Residue swaps in a minibinder against a DUF3572 domain-containing protein

The most distinctive feature of this site is an arginine on a helix of the target, which the starting binder meets with several acidic side chains. The target is a DUF3572 domain-containing protein from Alphaproteobacteria, and the sequence shown may be only one domain of it. The binder is a minibinder of 64 residues.

Target sequence: MPNRRTPNTEESEIIALKALGFLAADPDRLERFLALTGMTPQAIRPLAADPMFLGGVLDHLLSDQTLLLVFAETAGLTPGGIEAARASLPGAANDF

Starting binder sequence: SDLERLRALSPEFRRIFFTVVAMMGILFVEAYGREGRPEEAEREAVDFARDFLPSMYRIVMRAR

Structure prediction before any mutation:
């Protein structure tokens, strides 16, 4: 297999920004994200570019296969690429 | 300046910026409207846009 590049933190933040834009383009998707995470709009304001929050956006996509596949197609990414991006942001489940 | 940052973003990232800002504004209007404080929604939306643009710009430009 060819060498698979793991995204650095900055590249992963870019992917997460695209994911946030994807959720924000549909009010039901963004509202569901807020409901499931327990966040209010006021809580998001200081965190929107915070790597911990951006990782949480990717967690939301990774927990919903249908949503993940739609985002991946829209962004020209693979689900594995999105998972790799999540892993390089803080708060990943395998942070031990 | 904010205008220079917007002009430097690619069309894709400008769309993301305005989409996020527009949706967050709607959410602020709904949240503060339920609390009877609609004028605070406008301030929060403006402050969000002012905070988000430089932060988004920094992320995008560092990745170049």
């Amino acid at each position: 297999m060819p060498n698979r590049r793991t995204p650095n933190t900055e590249e992963s933040e870019i992917i997460a920004l695209k994911a946030l834009g994807f959720l924000a383009a549909d009010p039901d998707r963004l509202e569901r994200f807020l409901a499931l995470t327990g966040m209010t709009p006021q809580a998001i304001r200081p965190l929107a570019a915070d790597p911990m929050f951006l990782g949480g956006v990717l967690d939301h996509l990774l927990s919903d296969q249908t949503l993940l596949l739609v985002f991946a197609e829209t962004a020209g990414l693979t689900p594995g690429g999105i998972e790799a991006a999540r892993a390089s942001l803080p708060g990943a489940a395998n942070d031990f | 300046s904010d205008l220079e940052r917007l002009r430097a973003l690619s069309p894709e990232f400008r769309r993301i910026f305005f989409t996020v800002v527009a949706m967050m504004g709607i959410l602020f209007v709904e949240a503060y409207g339920r609390e009877g404080r609609p004028e605070e929604a406008e301030r929060e939306a403006v402050d969000f846009a002012r905070d988000f643009l430089p932060s988004m710009y920094r992320i995008v430009m560092r990745a170049r």

That arginine is the target's Arg45. In the starting model, the binder's Glu44, Asp47 and Asp51 all formed salt bridges with it, while the binder's Phe48 lay against it and the neighboring Ala48 of the target. These residues sit on the binder's third helix. Further along the same helix, Phe52, Ile59, Val60 and Ala63 covered a greasy patch around the target's Ile14 and Leu17. The binder's second helix ran beside it, with Ile16 near the target's Lys18, Val20 and Met23 near Leu20, Ala24 and Leu30, and Met24, Leu27, Phe28 and Tyr32 around Pro41 and Gln42. The structures and the changes in binding described here were all computed, none was measured, and whether any of these designs truly binds is unknown.

The first step was the swap Glu40Leu, on the binder's third helix. Glu40 had no lasting contact with the target. The swap was strongly favored by the calculation, a large predicted gain, so Leu40 was carried forward in the working design. Leu40 did not touch the target steadily either, so the contacts do not explain the gain.

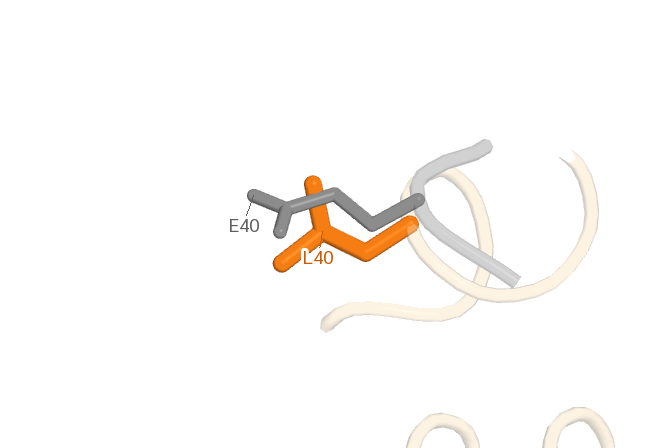
Close-up of Glu40Leu, with the old side chain in gray and the new one in orange; target residues would be blue, but none is close enough to be drawn. Throughout, dashed lines are the polar contacts of just the one model drawn; the description keeps to bonds found in a majority of the models.

The next step was Phe28Leu, on the second helix. Phe28 lay against the target's Pro41 and Gln42. The swap was strongly disfavored by the calculation, and the working design kept Phe28. The model no longer placed the complex with any assurance, so no new contacts can be read. Leucine is smaller and lacks the aromatic ring, which probably left this spot poorly covered.

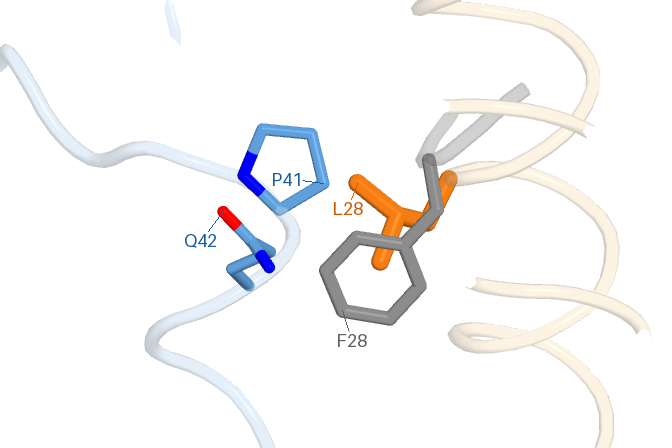
Close-up of Phe28Leu with the target's Pro41 and Gln42.

Arg62Gln came next, near the end of the third helix. Arg62 made only slight contact with the target's Glu10 and Glu13. The predicted effect was close to nil, and Arg62 stayed. Gln62 had no lasting contact with the target. An arginine beside two acids looks well matched in charge, but a contact this slight probably had little to lose.

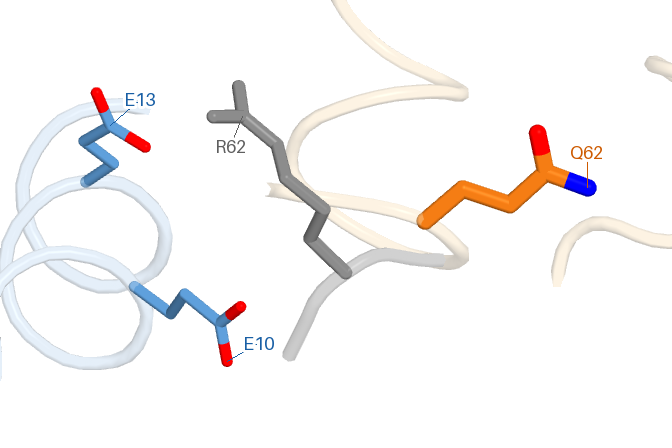
Close-up of Arg62Gln with the target's Glu10 and Glu13.

In the following step, Ile59Gln was tried on the third helix. Ile59 was packed among the target's Glu13, Ile14, Leu17 and Ala49. By the score, the variant was far inferior to the working design, which kept Ile59. The binding pose became uncertain. The likely reason is polarity, since glutamine is a poor match for a mostly greasy pocket.

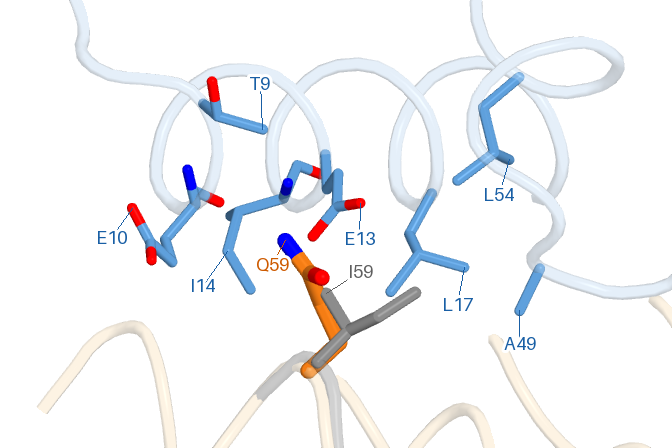
Close-up of Ile59Gln, laid onto the earlier design's pose, with the target's Glu10, Glu13, Ile14, Leu17 and Leu54 among the residues drawn.

Ile16Leu was a much gentler swap, exchanging one greasy side chain for another of the same size on the second helix. Ile16 rested against the target's Lys18. Even so, there was a large predicted loss, and Ile16 was retained. Leu16 still lay against Lys18, so the listed contacts do not explain the result. The two side chains differ only in shape, which may matter here.

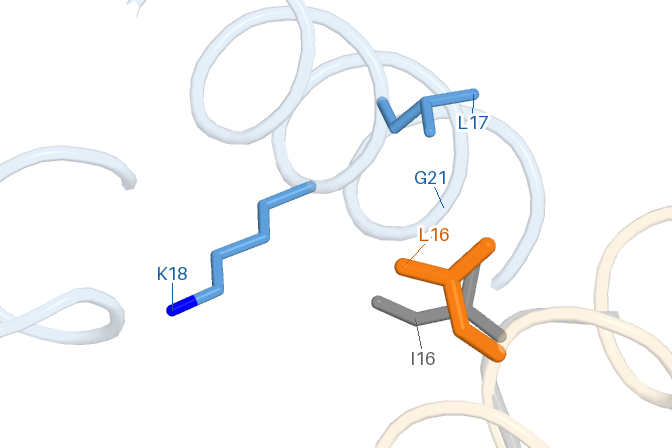
Close-up of Ile16Leu with the target's Leu17, Lys18 and Gly21.

The step after that was Met24Val, also on the second helix. Met24 reached the target's Pro41 and Ile44. The predicted effect was strongly negative, and the working design was unchanged. With valine, the model gave no dependable placement of the binder. Valine is shorter than methionine, so it probably filled less of the space next to Pro41 and Ile44.

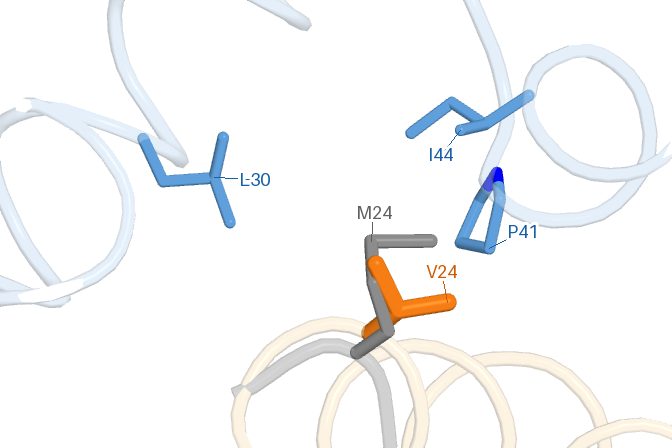
Close-up of Met24Val with the target's Leu30, Pro41 and Ile44.

Attention then moved to the arginine with Asp47Leu. Asp47, on the third helix, both lay against the target's Arg45 and formed a salt bridge with it. The variant ranked far below the working design, so Asp47 remained. Its pose could not be trusted. Leucine carries no charge to pair with the arginine, and that loss is the likeliest reason.

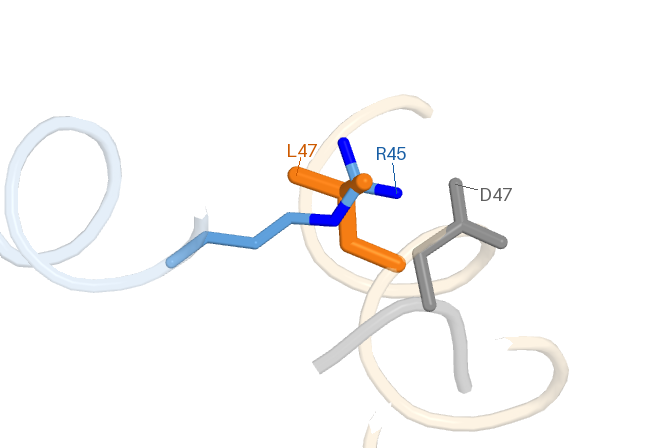
Close-up of Asp47Leu, laid onto the earlier design's pose, with the target's Arg45.

Val20Ala trimmed a side chain in the middle of the second helix. In the working design, Val20 touched the target's Leu20 and Ala24. The trimmed version was heavily disfavored by the calculation, and Val20 was kept. No reliable arrangement of the complex emerged. Alanine is also greasy but smaller, so the loss probably reflects missing bulk between the two helices.

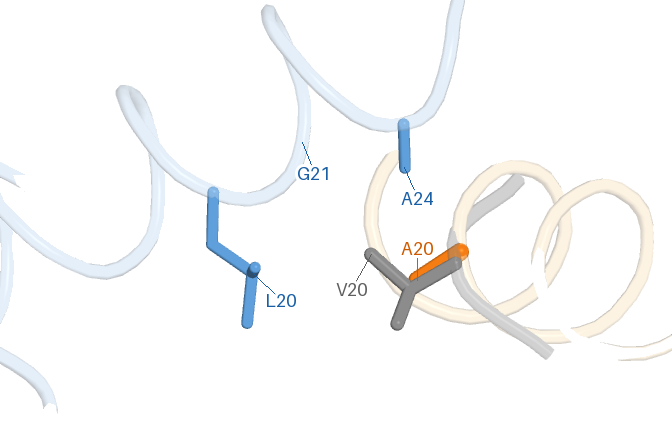
Close-up of Val20Ala with the target's Leu20, Gly21 and Ala24.

Phe48Asp placed another acid near the arginine. Phe48, on the third helix, covered the target's Arg45 and Ala48. One might expect a negative charge to suit Arg45, yet the predicted loss was large and Phe48 stayed. The model lost its grip on how the two proteins fit together. Any attraction to the arginine apparently did not make up for the greasy surface that was removed.

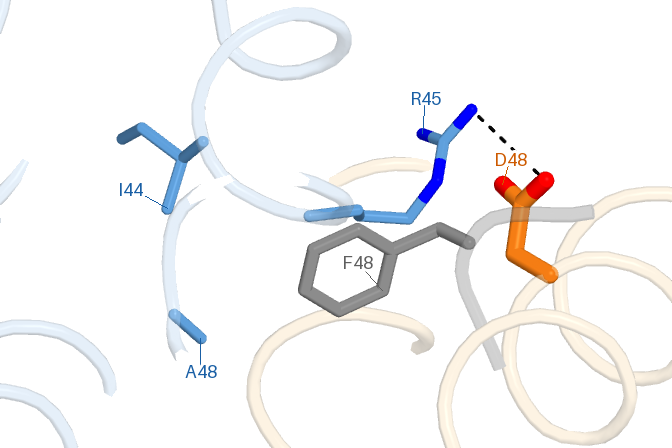
Close-up of Phe48Asp with the target's Ile44, Arg45 and Ala48.

The next step was Met23Gln, on the second helix. Met23 was packed against the target's Ala24, Pro27 and Leu30. The variant was superior by the score, a plain predicted gain, and Gln23 joined Leu40 in the working design. Gln23 still touched Ala24 and Leu30, and its side chain now formed a hydrogen bond to the backbone of Pro27. Elsewhere, the binder's Asp51 also came to lie against Arg45. The new hydrogen bond is a likely reason, since glutamine added it while keeping much of the old contact.

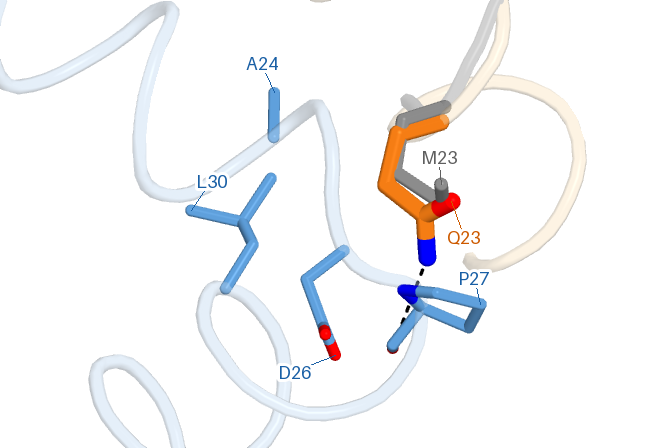
Close-up of Met23Gln with the target's Ala24, Asp26, Pro27 and Leu30.

Phe28Leu was then tried again, now with Gln23 in place. Phe28 still lay against the target's Pro41 and Gln42. The predicted effect was negative once more, plainly though less severely than before, and Phe28 stayed. This time the contacts could be read. Leu28 touched Met39 and Ile44 instead, while Gln23 lost both its hydrogen bond to Pro27 and its contact with Leu30. Met24 moved from Pro41 to Leu34, Ile16 gained Gly21, and Tyr32 gained Pro41. The smaller, non-aromatic side chain probably could not cover the same surface as phenylalanine.

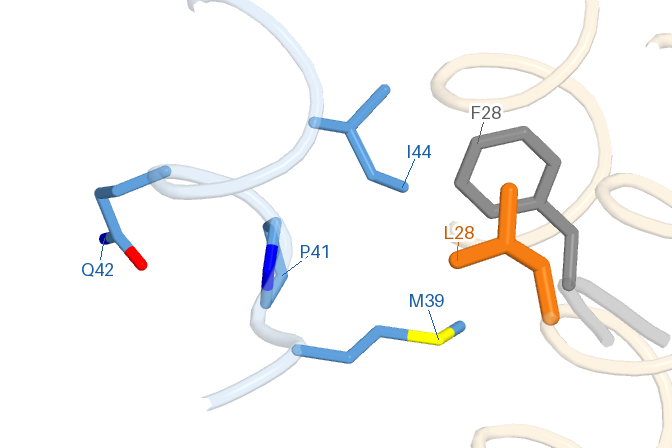
Close-up of Phe28Leu in the design carrying Gln23, with the target's Met39, Pro41, Gln42 and Ile44.

Ile59Trp tested a much larger greasy side chain where glutamine had been tried. Ile59 still sat among the target's Glu13, Ile14, Leu17 and Ala49. A large predicted loss followed, and Ile59 was kept. Trp59 touched Glu13, Leu17 and Leu54, but no longer Ile14 or Ala49. Phe52 lost Ala48 and Phe28 lost Gln42, while Ile16 gained Gly21 and Glu35 gained a hydrogen bond to Gln42. Tryptophan was probably too bulky for a space that isoleucine filled well.

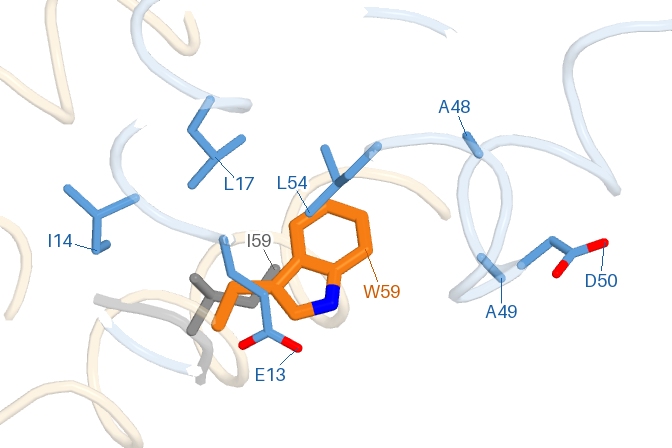
Close-up of Ile59Trp with the target's Glu13, Ile14, Leu17, Ala49 and Leu54 among the residues drawn.

Glu30His addressed an awkward pairing on the second helix, where the binder's Glu30 sat close to the target's Glu31, two negative charges side by side. The score barely distinguished the variant from the working design, and Glu30 stayed. His30 had no lasting contact with the target, and Arg62 lost its salt bridge with Glu10. Relief from the like charges may have been offset by that loss, though this is uncertain.

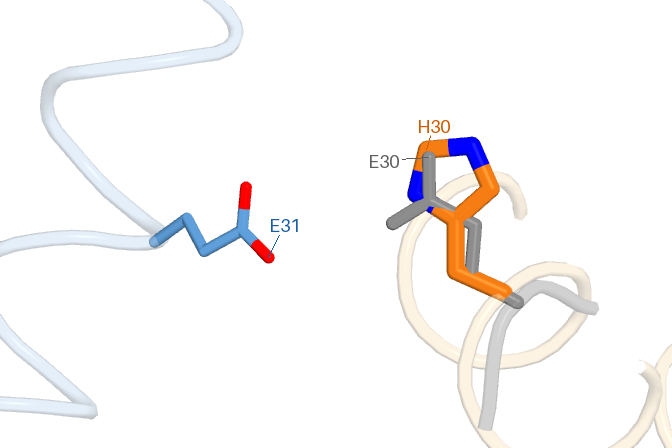
Close-up of Glu30His with the target's Glu31.

Phe48His returned to the position beside the arginine. Phe48 was still covering the target's Arg45 and Ala48. Histidine was far inferior by the score, and the working design kept Phe48. The complex was again modelled without confidence. Histidine is aromatic but smaller and more polar, so a ring alone was apparently not enough here.

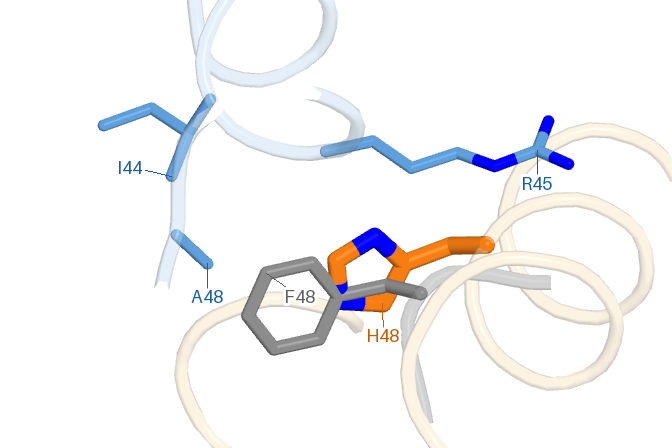
Close-up of Phe48His, laid onto the earlier design's pose, with the target's Ile44, Arg45 and Ala48.

Asp51Gln removed one of the acids facing the arginine. Asp51 lay against the target's Arg45 and formed a salt bridge with it. The calculation neither favored nor disfavored the swap to any real degree, and Asp51 was kept. Gln51 still rested against Arg45. Asp47 lost its salt bridge with the arginine, but Glu44 gained one. Having several acids nearby probably softened the loss of this one.

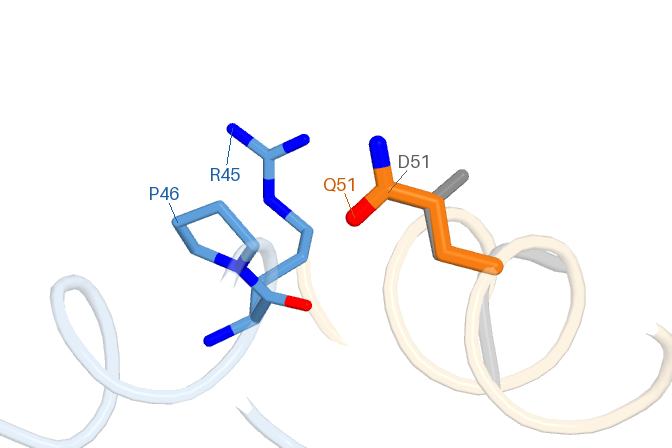
Close-up of Asp51Gln with the target's Arg45 and Pro46.

Glu44Gln then tested a neighboring acid on the same helix. In the working design, Glu44 only grazed the target's Gln42. The outcome was again about level, and Glu44 stayed. Gln44 merely grazed Arg45. Ala31 gained contact with Pro41, and Glu35 gained a hydrogen bond to Gln42, while Phe28 lost Gln42 and Arg62 lost its salt bridge with Glu10. So light a contact was probably easy to replace.

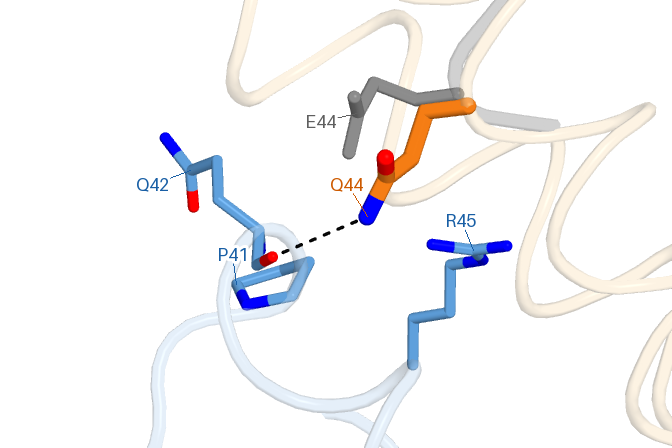
Close-up of Glu44Gln with the target's Pro41, Gln42 and Arg45.

Ile16Asp put an acid where leucine had been tried earlier. Ile16 lay against the target's Lys18, so the new charge might seem a good partner. The predicted effect was strongly negative, and Ile16 remained. No trustworthy pose was found. The greasy character of isoleucine apparently mattered more here than a possible attraction to the lysine.

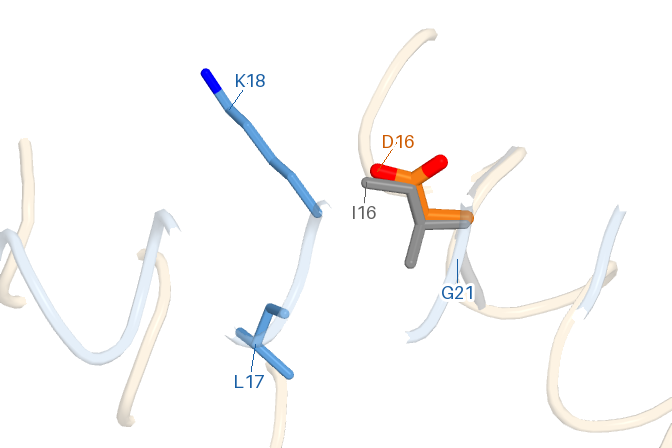
Close-up of Ile16Asp, laid onto the earlier design's pose, with the target's Leu17, Lys18 and Gly21.

Tyr32Ile changed the far end of the second helix. Tyr32 lay against the target's Gln42 and formed a hydrogen bond with it. The swap brought a large predicted loss, and Tyr32 was kept. The placement of the binder became unreliable. Isoleucine is greasy but cannot form that side-chain hydrogen bond, which is a likely reason for the result.

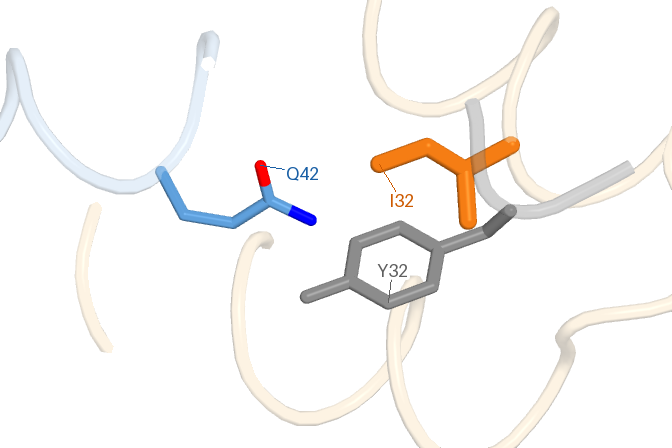
Close-up of Tyr32Ile, laid onto the earlier design's pose, with the target's Gln42.

That was the last step. The best design overall is the starting binder with two swaps, Glu40Leu and Met23Gln, and it was predicted to be far superior to the start.

Final binder sequence: SDLERLRALSPEFRRIFFTVVAQMGILFVEAYGREGRPELAEREAVDFARDFLPSMYRIVMRAR

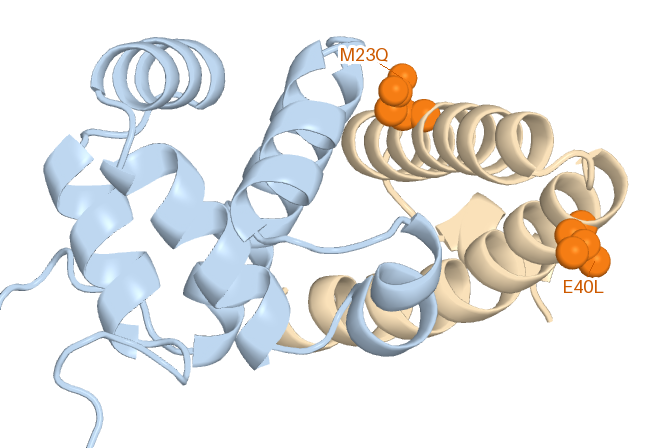
The whole final complex, with the target in pale blue, the binder in pale orange, and the side chains that differ from the start as orange spheres.

What does this target want from a binder? The predictions favor two helices that cover its greasy surface closely and place acids beside Arg45. On the binder's second helix, they favor isoleucine at 16, valine at 20, methionine at 24 and phenylalanine at 28, and every replacement tried at these positions was disfavored. Tyrosine is favored at 32, where it can both touch Gln42 and hydrogen bond to it. At 23, glutamine is preferred to methionine, probably because it reaches the backbone of Pro27 while still touching Ala24 and Leu30.

On the third helix, the predictions favor phenylalanine at 48 and a mid-sized greasy side chain, isoleucine, at 59, where both a polar and a bulkier replacement fared badly. Aspartate at 47 appears to be the important acid for Arg45, since leucine there was strongly disfavored. The acids at 44 and 51 each tolerated glutamine when changed singly, but changing both together was not tried. Positions 30 and 62 also accepted the single swaps tested. Leucine at 40 is strongly favored for reasons the contacts do not show.

The predictions advise against trimming or enlarging side chains in the greasy core, and against placing a charge there simply because Lys18 or Arg45 is near. Phe13, Thr19, Leu27, Phe52, Met56, Val60 and Ala63 also touch the target in the final model, but they were never varied, so their importance remains untested.